# A nanobody against a Saprospirales GRAM domain-containing protein

A phenylalanine in a target loop marks this site, with the starting nanobody's framework and all three CDRs gathered around it. The target is a GRAM domain-containing protein from Saprospirales.

Target sequence: MDMHSLSPIFTTPASLWDGIRQLPGTLELWGQEVVFRFANFKDSHLDLVIPISEIEIAEEYLVFDLARNGLRIESKGGRYDLFVLEDVPRFKHALAKELARLDSKS

Starting nanobody: QVQLVETGGGLVQAGGSLRLSCATSGFTLSDYAVGWYRQAPGKERELVASINPIDITSYADSVKGRFTISRDNAKNTISLEMNSLKPDDTAVYYCNILSFHSRGYDNWGQGTQVTVSS

Backbone model:
Amino acid sequence: MDMHSLSPIFTTPASLWDGIRQLPGTLELWGQEVVFRFANFKDSHLDLVIPISEIEIAEEYLVFDLARNGLRIESKGGRYDLFVLEDVPRFKHALAKELARLDSKS
Amino acid sequence: QVQLVETGGGLVQAGGSLRLSCATSGFTLSDYAVGWYRQAPGKERELVASINPIDITSYADSVKGRFTISRDNAKNTISLEMNSLKPDDTAVYYCNILSFHSRGYDNWGQGTQVTVSS
């Protein structure tokens, strides 16, 4: 684990679906994980961490049948998380580079 | 206790403008995606504009460039500014919370009628 980095490889404003709510925050890419950080202080201790070694699929989805700015991340064990952000292709490209890095080490 | 109340509709000449307002209560507006729907006689209710907690907005193709959605979390209001109105925009307009599947929250208000004459 690289503990000396002070900033993510890529970060973007995003929101996370939580039942009927869509909670604001930021989606961050680190060397070994994706992190969603909640914007609201009351939620900040509940940040979502997704190890990229557990990610099986990251794909766009159409939000409200209006715009393709949804990101679905599916992880091992059938879990998935649904995000909304402005530039999904850019995040996916950055994530794909990190997945390739991990794969080259095995 | 979730309530959304629409106002601002009326009769307007084609090419004109209207501003709709939606007063919200019973939920924390900043934690929800919200939007405006419309329903013309004999048609299904359709989503025309949405805005989410990070201010990403989206519009149906039929209204792009003419309609602008906004929200004011401090005032608990959602607004729809409608410009260059066409007779095809005639409908009852509703605001609502949006779910993942674009169905809206199942407690619709009375809506506000917009009628555009040619």

Numbering is sequential along each chain, without an antibody scheme. Every structure and every change in binding is computed, and none is confirmed by measurement.

That phenylalanine, target F64, meets binder A33, L47, S50, L98 and S102. CDR1 lies along target I20 to L23, CDR2 reaches target P13 to S15 and V84 to E86, and CDR3 covers target W17. Each mutant derives from the incumbent, the best design so far, and all substitutions are in the binder.

## 1. I54F/I56A/Y59L

I54F/I56A/Y59L, all in CDR2, is predicted to impair binding severely. The pose shifts: F54 leaves target A14 and P24 for V84, L85 and E86, which the small A56 no longer covers. Binder D31 loses its backbone hydrogen bond with target Q22, and position 59 its faint contact with target L66. The starting design stays.

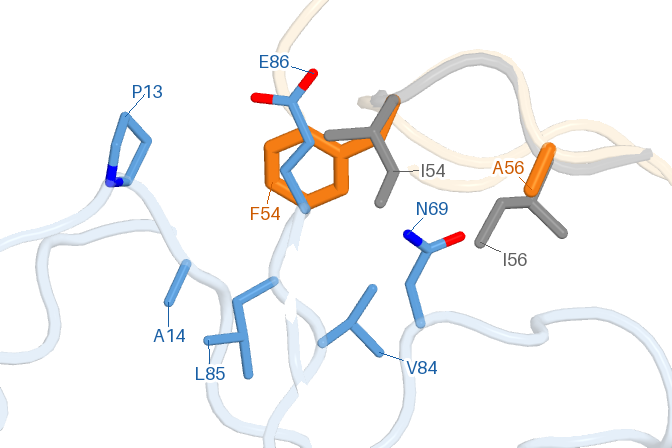
I54F and I56A (old side chains gray, new orange) near target P13, A14 and V84 to E86 (blue), with the old binder laid onto the new pose. Here and below, any dashes link polar atoms that lie close in one sampled model; some don't hold up in repeat predictions, and the text doesn't count them.

## 2. I56L

I56L is superior by the score and becomes the incumbent. Leucine lies against target V84, L85 and E86 just as isoleucine does, so the contacts do not explain the gain. Moving the branch point away from the backbone may ease the fit.

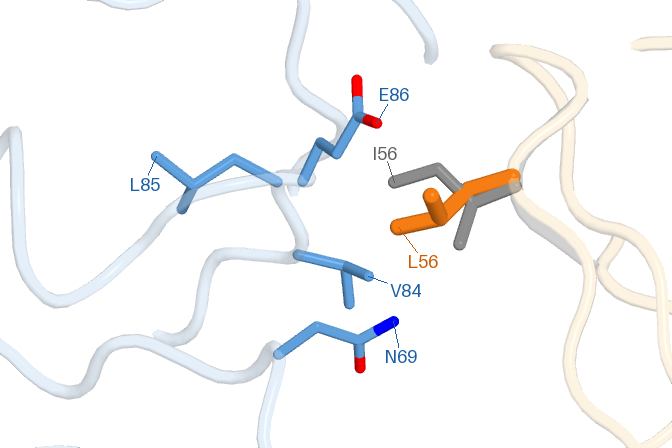
I56L beside target N69, V84, L85 and E86.

## 3. S30A/L56P/F100Y

With S30A/L56P/F100Y, the nanobody is far less likely to bind, by the model. Y100 keeps the contacts with target W17, Y61 and L82, and A30 stays peripheral. P56, however, leaves target V84 and only grazes N69, L85 and E86, while binder N52 loses its hydrogen bond to target S15. Proline disturbing CDR2 is a plausible cause.

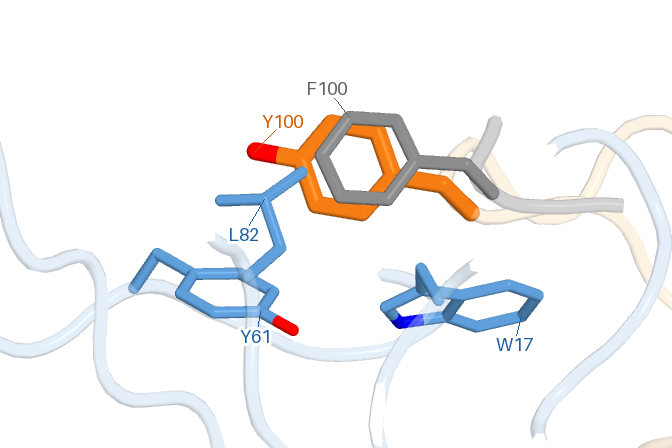
F100Y with target W17, Y61 and L82.

## 4. A33P/N52P/S102P

A33P/N52P/S102P is far inferior by the score. Proline cannot replace the amide through which binder N52 hydrogen-bonds to target S15 and Q22. Binder positions 33, 50 and 102 also come away from target F64. New contacts, including P33 against target W17 and Q22, apparently fail to compensate.

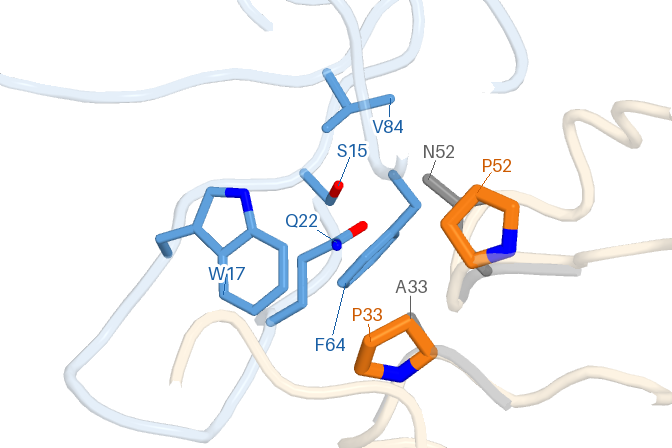
A33P and N52P among target S15, W17, Q22 and F64.

## 5. Y32F/S99V/F100V

Y32F/S99V/F100V leaves predicted binding about level and is not adopted. F32 still rests on target I20 and R21, suggesting that the hydroxyl is dispensable. V100 keeps target W17 but gives up Y61 and L82, while V99 gains target I20, so the changes may offset each other.

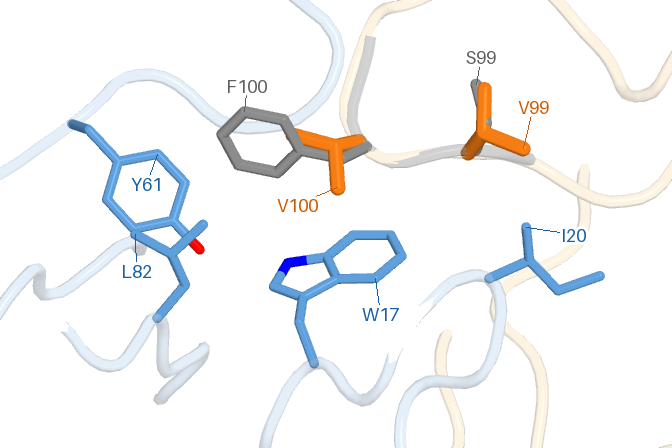
F100V and S99V near target W17, I20, Y61 and L82.

## 6. Y32D/I54V/L56I

Y32D/I54V/L56I is predicted to impair binding greatly. D32 trades aromatic packing on target I20 and R21 for a salt bridge with that arginine, and neighbouring binder D31 loses its backbone bond with target Q22. V54 keeps its partners, while L56I undoes the earlier gain. An exposed ion pair may be poor payment for the ring.

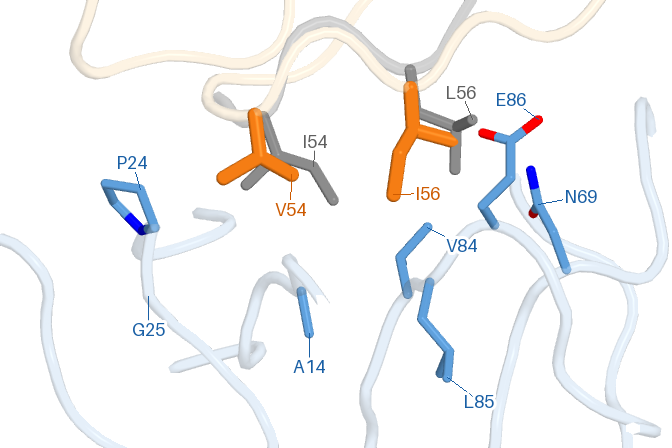
I54V and L56I alongside target A14, P24 and V84 to E86.

## 7. Y32Q/N52F/P53H

Y32Q/N52F/P53H makes binding far less likely, by the model, and yields no reliable pose. It removes the ring lying on target I20 and R21 and the amide bonded to target S15 and Q22. Larger residues at binder 52 and 53 may also crowd the interface.

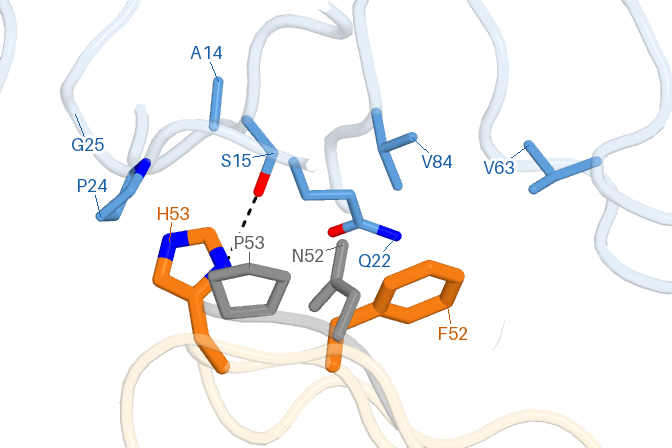
N52F and P53H with target S15, Q22 and P24.

## 8. D31E

D31E is about even with the incumbent by the score, so aspartate stays. Glutamate preserves the backbone bond with target Q22 and the contact with target L23. Its extra length allows a salt bridge with target R21 but brings it near the like charge of target D43, and the effects may cancel.

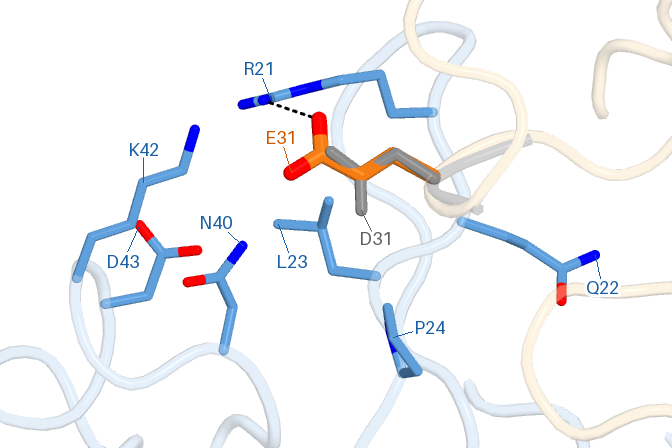
D31E near target R21, Q22, L23 and D43.

## 9. A33E/P53Y/L56W

For A33E/P53Y/L56W, predicted binding is badly impaired, and the binder cannot be placed with confidence. The old contacts suggest why: a charge replaces the methyl against target F64, and bulky rings replace the residues fitted against target Q22, P24 and V84 to E86.

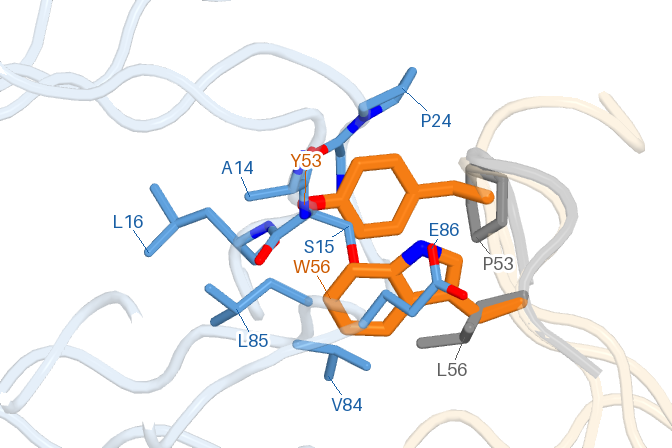
L56W and P53Y, laid onto the earlier design's pose, with target P24 and V84 to E86.

## 10. S30T/L56V/F100S

S30T/L56V/F100S is inferior by the score. The shorter V56 touches target N69, V84 and L85 but misses E86, and S100 retains target W17 without Y61 or L82. T30 remains marginal. Thinner nonpolar coverage at both patches probably contributes.

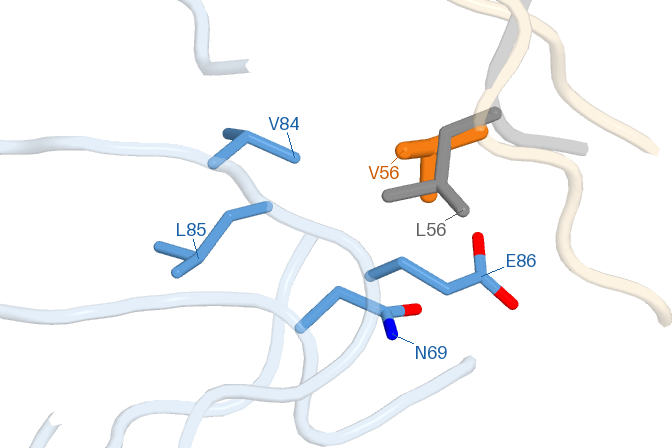
L56V beside target N69, V84, L85 and E86.

## 11. S30E/P53F/S58N

The S30E/P53F/S58N mutant is much less likely to bind, by the model, and its placement is uncertain. Once more an aromatic residue replaces the proline that sits on target Q22 and P24. That is suggestive, although the new charge at binder 30 or the amide near target L66 could share the blame.

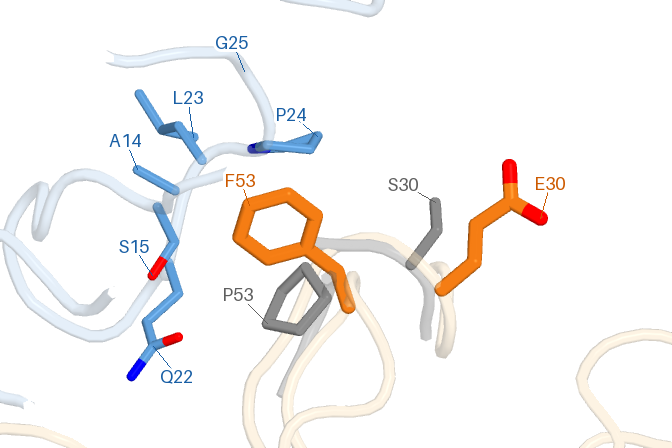
P53F and S30E with target S15, Q22, L23 and P24.

## 12. L56S/S58R/S102R

L56S/S58R/S102R is predicted to impair binding sharply, leaving no dependable pose. Serine removes the nonpolar bulk facing target V84 and L85, and arginines replace small residues against target L66 and F64. These hydrophobic surfaces presumably accommodate long, charged side chains poorly.

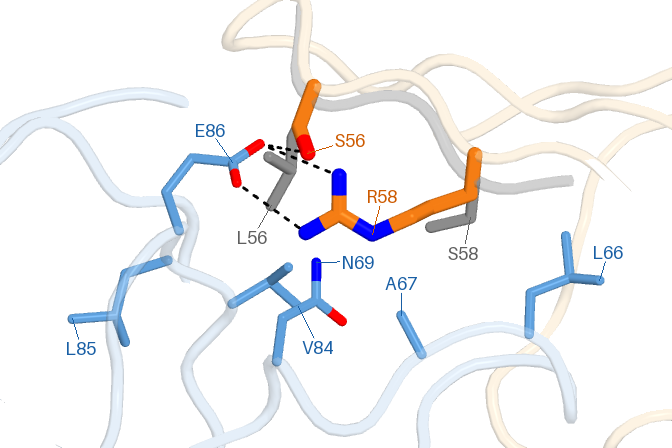
S58R and L56S with target L66, A67, N69 and V84 to E86.

## 13. S99D/F100V/S102G

S99D/F100V/S102G, all in CDR3, is predicted to improve binding and joins I56L in the incumbent. V100 touches target W17 and Y61 and forms a backbone-to-backbone hydrogen bond with target F64, while binder H101 gains a hydrogen bond to target D65. D99 and G102 make only glancing contact, and binder L47 and S58 release target L66. Smaller side chains may let the CDR3 backbone approach the target loop, though no substitution is isolated.

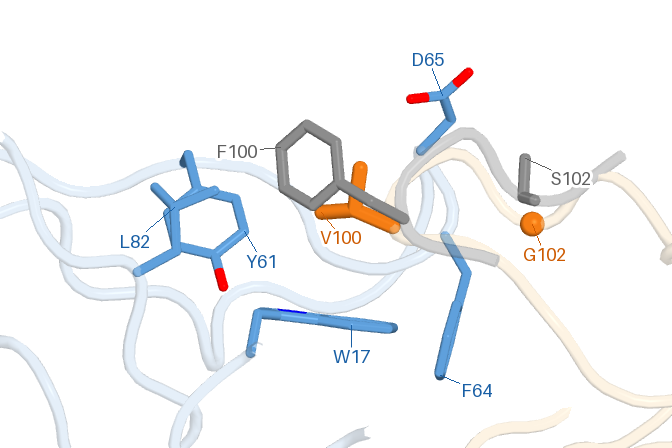
F100V and S102G near target W17, Y61, F64 and D65.

## 14. D99F/V100Y/G102W

D99F/V100Y/G102W is far inferior by the score. All three rings find partners: F99 on target I20, Y100 on target W17, Y61 and L82, and W102 on target V63 and F64. Yet the hydrogen bonds to target F64 and D65 disappear, so the bulk may cost CDR3 a favorable conformation.

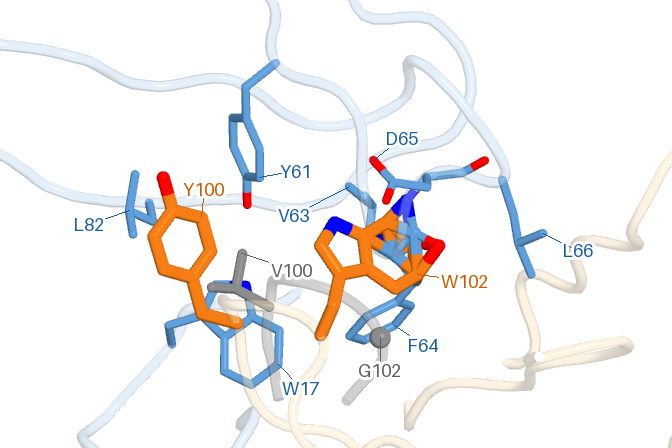
V100Y and G102W among target W17, Y61, V63, F64 and L82.

## 15. D31F/I54E/D99E

By the model, D31F/I54E/D99E is far less likely to bind. F31 keeps the backbone bond with target Q22, and E99 reaches target I20. E54 hydrogen-bonds to the backbone of target G25 but leaves P13, and binder N52 loses its bond to target S15. A carboxylate probably suits this patch of prolines and alanine poorly.

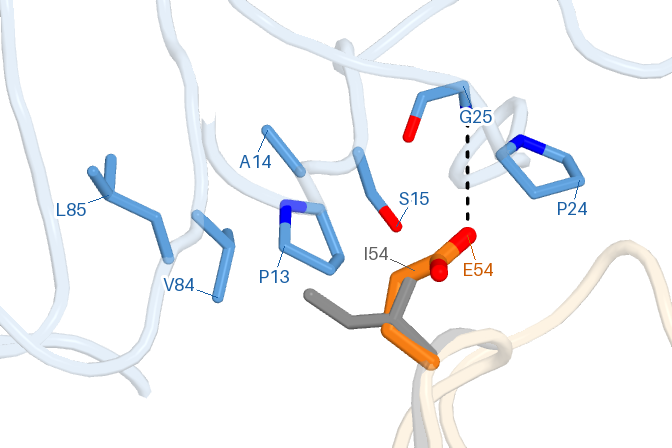
I54E near target P13, A14, P24 and G25.

## 16. T57I

T57I makes little difference to predicted binding and is not kept. Neither side chain holds a lasting contact with the target, so the added hydrophobicity seems to have nothing to act on.

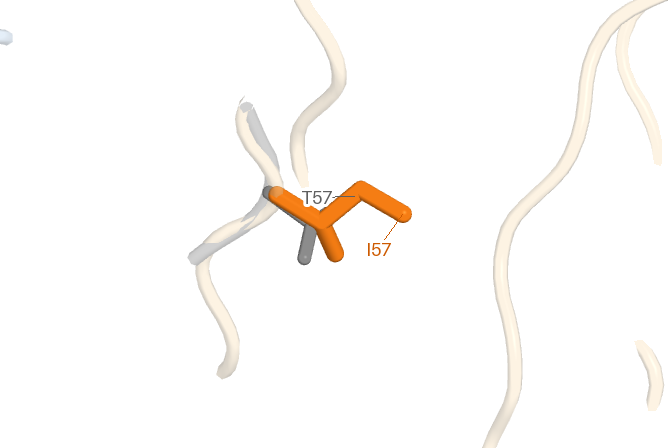
T57I, with no target residue close enough to be drawn.

## 17. S30K/S58I/L98I

S30K/S58I/L98I is superior by the score and becomes the incumbent. Where S58 only brushes the target loop, I58 lies against its V63, F64, L66 and A67, and binder L47 regains target L66. I98 stays on target F64, and K30 is peripheral. Binder A33 leaves target F64, and the CDR3 hydrogen bonds to target F64 and D65 are lost. Nonpolar packing by I58 is the likeliest explanation, though it is not tested alone.

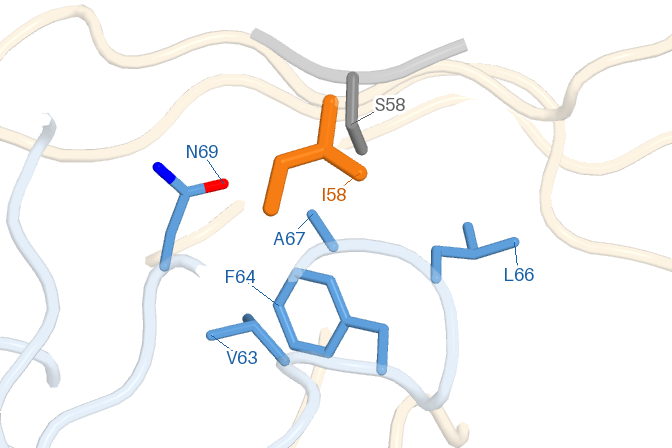
S58I beside target V63, F64, L66, A67 and N69.

## The resulting design

The best design overall carries S30K/I56L/S58I/L98I/S99D/F100V/S102G. It is far superior to the start by the score, and its interface is predicted with confidence.

Final sequence: QVQLVETGGGLVQAGGSLRLSCATSGFTLKDYAVGWYRQAPGKERELVASINPIDLTIYADSVKGRFTISRDNAKNTISLEMNSLKPDDTAVYYCNIIDVHGRGYDNWGQGTQVTVSS

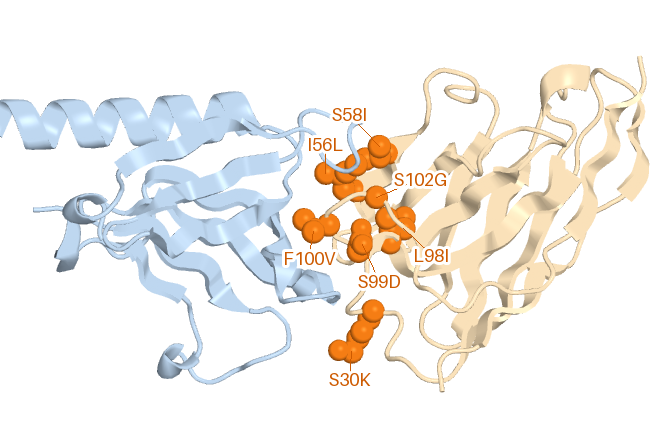
The whole final complex, target pale blue and binder pale orange, with side chains that differ from the start as orange spheres.

## What this target wants

The predictions favor a CDR2 that combines a polar anchor with medium-sized aliphatic side chains. Binder N52 hydrogen-bonds to target S15 and Q22, P53 and I54 cover the patch around target P24, L56 lies on target N69 and V84 to E86, and I58 meets the loop around target F64. Only leucine at 56 has a benefit shown in isolation.

Elsewhere they favor the backbone bond from binder 31 to target Q22, an aromatic ring at 32 against target I20 and R21, and uncharged packing on target F64 from binder L47, S50 and I98. In the final CDR3, valine at 100 suffices against target W17, with binder Y105 on target I20.

The warnings come from combined substitutions, so each is an inference. On the binder, the predictions disfavor replacing N52, aromatics at 53, a ring or charge at 54, shrinking or greatly enlarging L56, polar replacements for Y32, and loading CDR3 with large rings. Added contacts appear to help little when they disturb the hydrogen bonds to target S15 and Q22.